Single edits to a minibinder against a sigma-70 family sigma factor

The starting design was a 75-residue minibinder modeled against a bacterial RNA polymerase sigma factor of the sigma-70 family. All structures and outcomes here were computed, not measured.

Target sequence, possibly one domain of the protein: MNASDNHKDIRSDICDETLFSSLFTKYAKDLHDFLYYKYGERLNPQDKVQEAFIKLWENCGKVSPSKAKSYLFTVANNLMLNAVAHEKVVLKYQKLKPKSHTNEDPEFLMQENQYMKKLQTAIANLTEAQRTAFLLNRIEGKKHREIADMLGISTKAVEKRIYSALNKLREDIKEL

Starting binder: MSKKKLEANRERLKKYFGEDFDEFFEDYEEVYKEADDAKNPKEAFEFLVSLAKEGKITPEEFSKLLKNFIKAILK

Backbone model:
């Protein structure tokens, strides 16, 4: 056995159940929010979160704790990209089911609200990068540095995305 | 809940829903106690929805408060 192969940079091991559980506690919600706001609810972001953590566990000896976050986000994002590609093929052969609702439901009244419709349309007109940064900051309440960590970009890049999104939304919804 | 915490909740919700938010309720202190879980914009929005579900605001009042919320997140 080669002794140089035992030179490990790992200070603590992700294969330790306590450390792995702490990573789940630390990142699972942020990973879910990232997938949710980038891809929407339809492709079940929670399942992709679970799959990403399973893959981290399966590879826990190969991923350093300092790289666990980027590994999780990369794996989950790739799982979502694969799901998006598969959905397009499946929807070609399947019909969409109608939604049901009632007029007395407050959620239905919100969906019919003119201001909500204007906001939803304007958000849909943002680029994916603008939309993700805006929703994480202004809906989830995350700070610029937290978003920068989540997305693997500089805080300056996050600021630019948010400011661009705000400018576009303000232009699209002038009367607010 | 302490008076300092209640006032912090009041300031937080007025930021989203407007300075006249108190005027929508006879017992606004109870409303601000219930808002303790509404610490970020998503939770503030969910709180607004819950007020409508509980019949504490009318559809017209919901629309006004929602307009104020949208203005706040675009500020």
């Amino acid at each position: 056995m080669n002794a140089s192969d035992n030179h490990k940079d790992i200070r603590s091991d992700i294969c330790d159940e306590t450390l792995f559980s702490s990573l789940f506690t630390k990142y699972a919600k942020d990973l879910h929010d990232f997938l949710y706001y980038k891809y929407g609810e339809r492709l079940n972001p929670q399942d992709k979160v679970q799959e990403a953590f399973i893959k981290l566990w399966e590879n826990c000896g190969k991923v350093s704790p300092s790289k666990a976050k980027s590994y999780l986000f990369t794996v989950a994002n790739n799982l979502m990209l694969n799901a998006v590609a598969h959905e397009k093929v499946v929807l070609k052969y399947q019909k969409l089911k109608p939604k049901s609702h009632t007029n007395e439901d407050p959620e239905f009244l919100m969906q019919e609200n003119q201001y909500m419709k204007k906001l939803q349309t304007a958000i849909a007109n943002l680029t994916e990068a603008q939309r993700t940064a805006f929703l994480l900051n202004r809906i989830e309440g995350k700070k610029h540095r937290e978003i920068a960590d989540m997305l693997g970009i500089s805080t300056k890049a996050v600021e630019k995305r948010i400011y661009s999104a705000l400018n576009k939304l303000r232009e699209d919804i002038k009367e607010l | 809940m302490s008076k300092k915490k209640l006032e912090a909740n009041r300031e937080r919700l007025k930021k989203y829903f407007g300075e006249d938010f108190d005027e929508f309720f006879e017992d606004y202190e109870e409303v601000y106690k219930e808002a303790d879980d509404a610490k970020n914009p998503k939770e503030a929005f969910e709180f607004l929805v819950s007020l409508a579900k509980e019949g504490k605001i009318t559809p017209e009042e919901f629309s006004k408060l929602l307009k104020n919320f949208i203005k706040a997140i675009l500020k």

The binder sat on the target through its third and fourth helices. In helix 3, P41 and K42 lay against target I139, F45 against target M110 and M116, and K53 against target P106. In helix 4, P59, F62, S63 and L66 followed the target from L109 to M116, while K67, I70 and K71 gathered around target L176. At the C-terminus, the backbone of I73, L74 and K75 hydrogen-bonded to the target pair R138 and R170. Each round made one edit to the parent, meaning the best design so far.

Round 1 made L74I near the end of helix 4, where the leucine rested on target F134 and L169 and its backbone hydrogen-bonded to target R170. As modeled, the edit appeared to leave binding about the same, and the parent stayed. Isoleucine kept those contacts and added packing against target R170 and I173, which suggested that this largely nonpolar patch could accommodate either isomer.

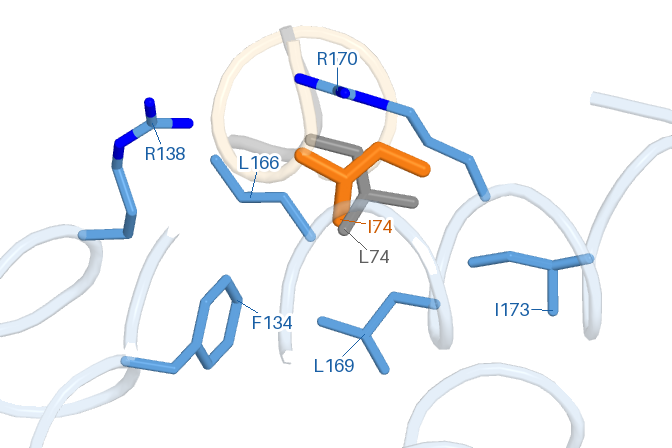
L74I near target F134, L169, R170 and I173, with the old side chain in gray, the new one in orange and target residues in blue. Throughout, dashed lines are the polar contacts of just the one model drawn; a bond that most other predictions lack is treated as absent in the text.

Round 2 made K42R in helix 3. The lysine lay against target I139, and their backbones shared a hydrogen bond. The variant was predicted to bind far more tightly and became the parent. Arginine kept the hold on target I139, hydrogen-bonded to target Y37, and formed a salt bridge and packing contact with target E140. Since lysine is also positive, the gain probably came from the reach and hydrogen-bonding geometry of the guanidinium group.

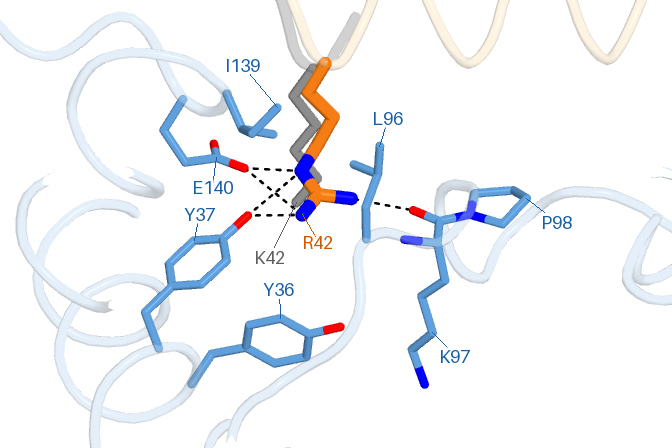
K42R with target Y37, I139 and E140.

Round 3 made I73L in helix 4, where the isoleucine touched target I139 and its backbone hydrogen-bonded to target R138. The computed call on binding was a loss, so I73 stayed. Leucine kept both interactions and also leaned on target R138. The contacts did not explain the result, though isoleucine's shape may have fitted better.

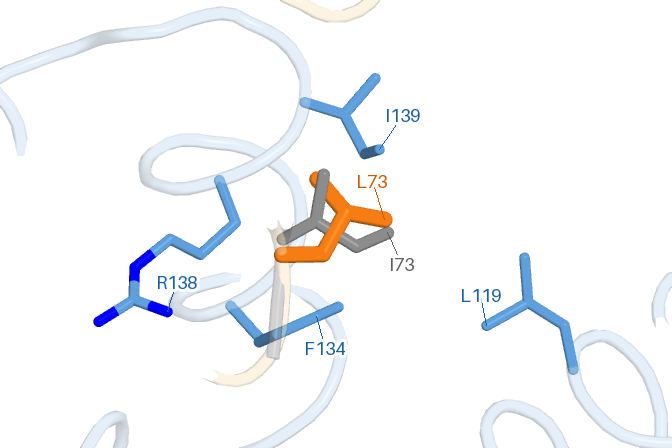
I73L among target L119, F134, R138 and I139.

Round 4 made I70L, a turn earlier in the helix, where the side chain nestled among target Y115, L119 and L176. The prediction was that this disfavored complex formation, and it was dropped. Leucine reached the same partners, but binder I73 lost its contact with target I139. Moving the side-chain branch may have shifted how the helix was seated.

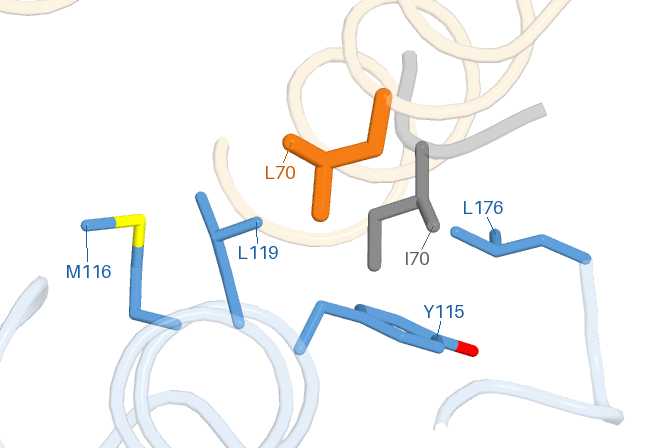
I70L with target Y115, L119 and L176.

Round 5 made L66K in the middle of helix 4, where the leucine lay on target N113 and M116. In the model this appeared to impair binding, and L66 was retained. Lysine touched target E112 instead. Binder F45 also lost target M110, binder S63 its hydrogen bond to target N113, and binder K67 its contact with target L176. A charge in place of this nonpolar side chain probably unsettled the surrounding interface.

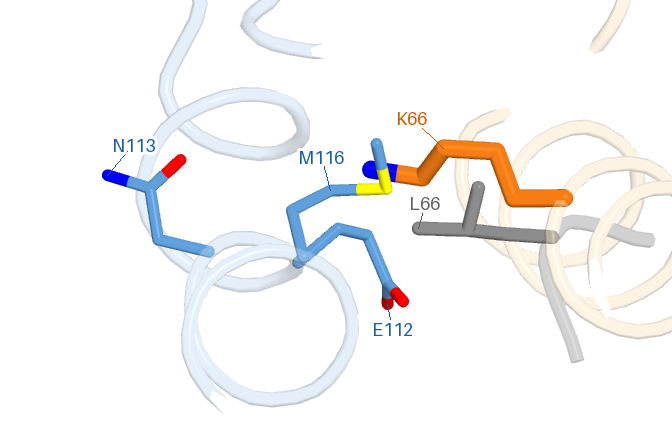
L66K beside target E112, N113 and M116.

Round 6 made F62I in helix 4, whose ring touched target L109 in the parent. Predicted binding was about indistinguishable from the parent's, and the edit was not kept. Isoleucine met target M110 instead, while binder L48 and V49 also gained contact with that methionine and V49 reached target E107. This repacking may have compensated for the missing ring.

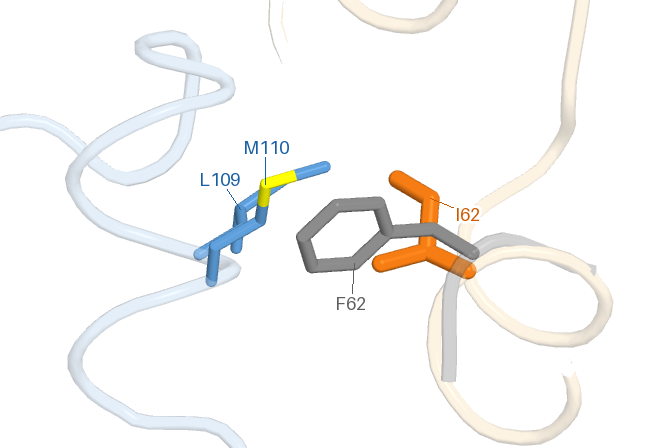
F62I with target L109 and M110.

Round 7 made R42E, replacing the arginine that engaged target Y37, I139 and E140. The predicted binding call was a large loss, and R42 stayed. Glutamate preserved the packing and backbone hydrogen bond with target I139 but lost the bonds to the other two. It also put a negative charge close to target E140, where repulsion likely added to the cost.

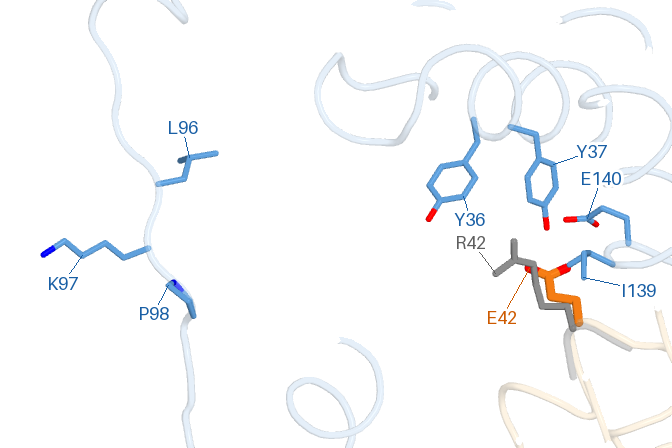
R42E near target Y37, I139 and E140.

Round 8 made R42L, again replacing the side chain that bridged target Y37 and E140. This was predicted to strongly disfavor complex formation and was set aside. Leucine held only target I139, although binder P59 picked up target L109. Because an uncharged residue also fared so poorly, losing arginine's polar interactions seemed costly even without repulsion.

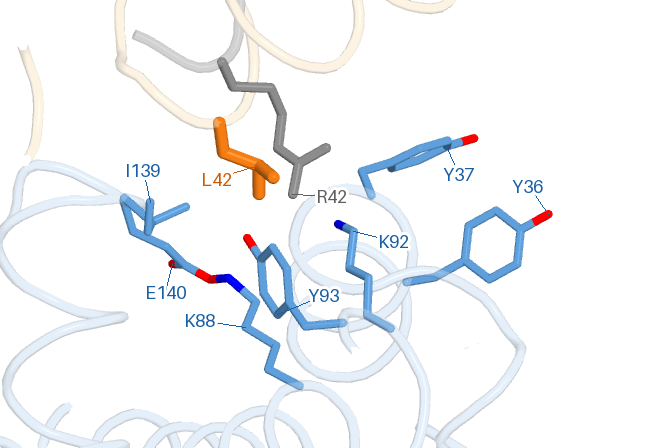
R42L with target Y36, Y37, I139 and E140.

Round 9 made L74P, at the leucine that covered target F134 and L169 and bonded through its backbone to target R170. Modeled binding appeared severely impaired, and the parent stood. The variant could not be placed reliably on the target, so its contacts were unknown. Proline lacks both an amide hydrogen and leucine's reach, and it may have distorted the helix end and left the patch uncovered.

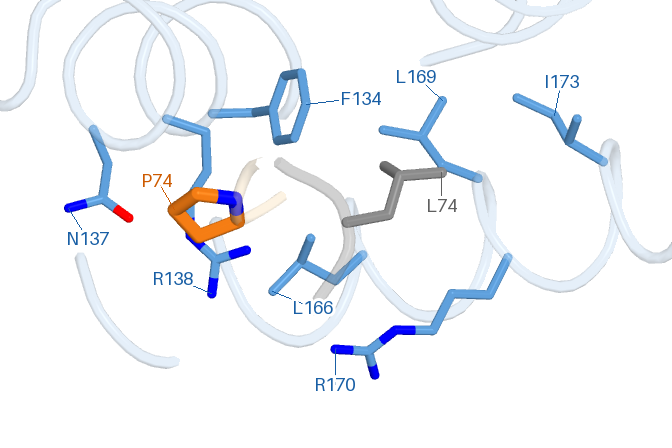
L74P laid onto the parent's pose, with target F134, R138, L169 and R170.

Round 10 made K67R in helix 4, where the lysine ran along target Y115 and L176. The variant was computed to bind about as tightly as the parent and was not carried forward. Arginine kept both contacts and added a hydrogen bond to the backbone of target E175. That bond perhaps offered little over bonding to water.

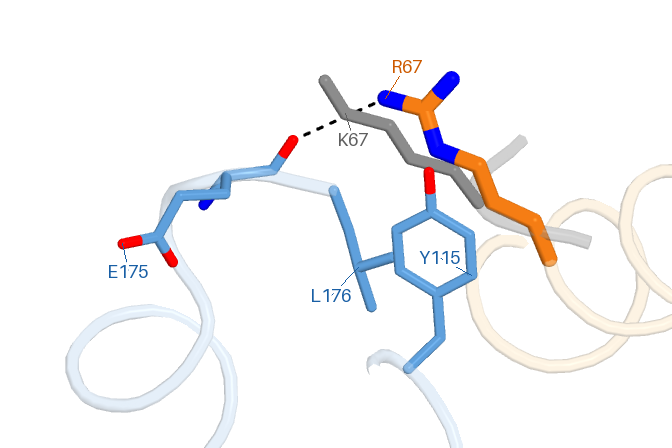
K67R beside target Y115, E175 and L176.

Round 11 made L74D, at the leucine resting on target F134 and L169. The call was a large predicted loss of binding, and L74 remained. No trustworthy arrangement of the complex emerged. A short, charged side chain was probably a poor match for a patch that had accepted leucine and isoleucine, even with target arginines nearby.

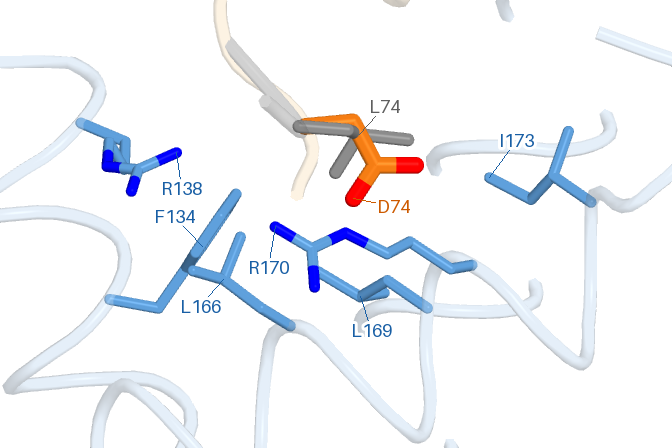
L74D laid onto the parent's pose, with target F134, L166, L169 and R170.

Round 12 made P41V at the start of helix 3, where the proline touched target R138 and I139. By prediction it strongly disfavored the complex, so P41 stayed. Valine touched the same residues, but binder F45 lost target M110 and binder I73 lost target I139, while binder F62 gained target N113. Proline's rigid backbone suits the start of a helix and may have helped position both binding helices.

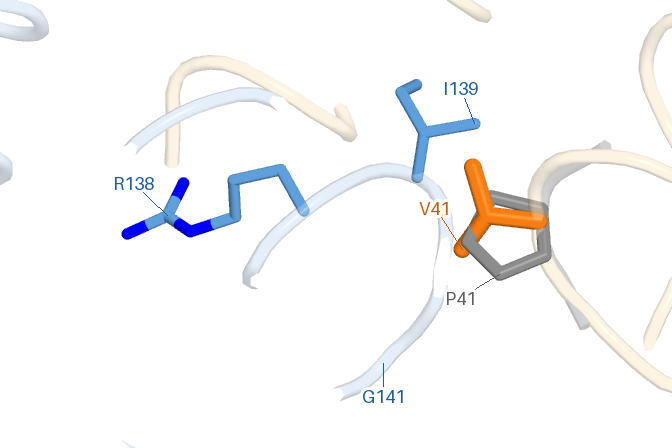
P41V with target R138, I139 and G141.

Round 13 made N40T in the loop before helix 3, where the asparagine hydrogen-bonded to the backbone of target E140. The modeled edit appeared to enhance binding, and it joined K42R in the new parent. Threonine gave up that bond and only grazed target I139 and E140, but binder P41 gained contact with target G141 and binder P59 with target L109. The benefit was probably indirect, perhaps because threonine, a common helix-capping residue, seated helix 3 differently.

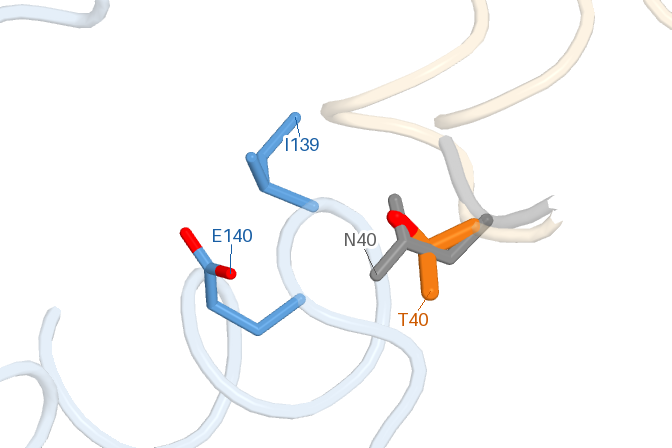
N40T beside target I139 and E140.

Round 14 made I73E, at the isoleucine that lay against target I139 and bonded through its backbone to target R138. Binding was predicted to be far looser than the parent's, and the edit was discarded. The modeled placement was too uncertain to read contacts from. The likely cost was a charge where nonpolar packing had been, which the neighboring target R138 apparently did not offset.

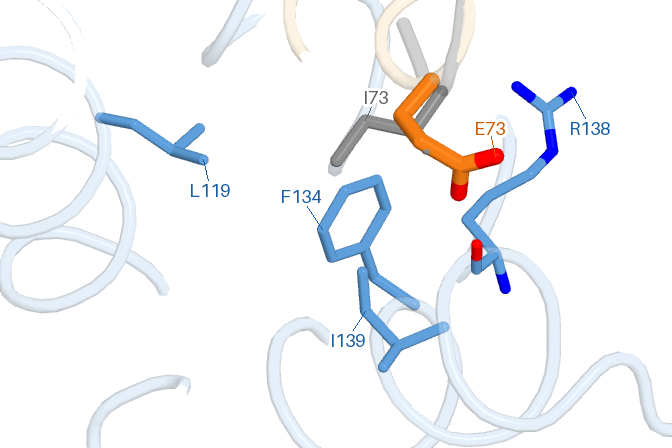
I73E laid onto the parent's pose, with target L119, F134, R138 and I139.

Round 15 made P59K early in helix 4, where the proline rested on target L109. The computed binding call was essentially no change, and the parent was kept. Lysine still touched target L109 and formed a salt bridge with target E112, while binder F62 lost target M110. The two changes may have canceled out.

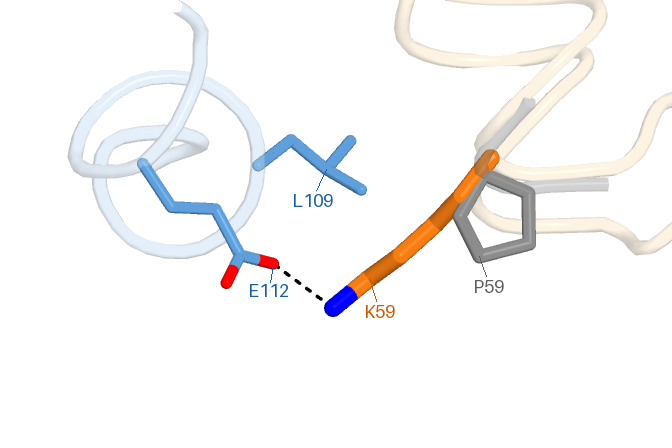
P59K with target L109 and E112.

The best design overall carried N40T and K42R. It was predicted to bind far better than the start, and its interface was modeled with confidence.

Final binder: MSKKKLEANRERLKKYFGEDFDEFFEDYEEVYKEADDAKTPREAFEFLVSLAKEGKITPEEFSKLLKNFIKAILK

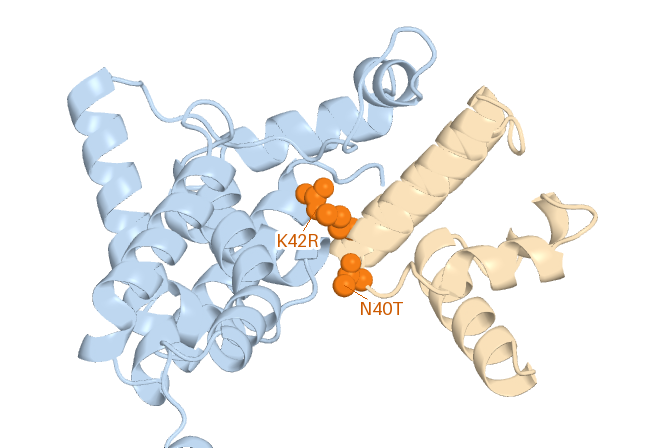
The whole final complex, with the target in pale blue, the binder in pale orange and the changed side chains, T40 and R42, as orange spheres.

Against this target, the predictions favored arginine at binder position 42, bonding to target Y37 and E140 while its backbone paired with target I139. Lysine, leucine and glutamate all fell far short there. Just before it, they favored proline over valine at 41 and threonine over asparagine at 40, probably for how these residues set up helix 3.

Along helix 4, they favored nonpolar side chains: L66 on target N113 and M116, I70 among target Y115, L119 and L176, I73 on target I139, and leucine or isoleucine at 74 on target F134 and L169, with the C-terminal backbone bonding to target R138 and R170. The edits to avoid were the charges tried at 66, 73 and 74, proline at 74, and even leucine at 70 or 73. Positions 59, 62 and 67 each tolerated the one substitution tried, but an extra polar bond at 59 or 67 brought no predicted gain in binding.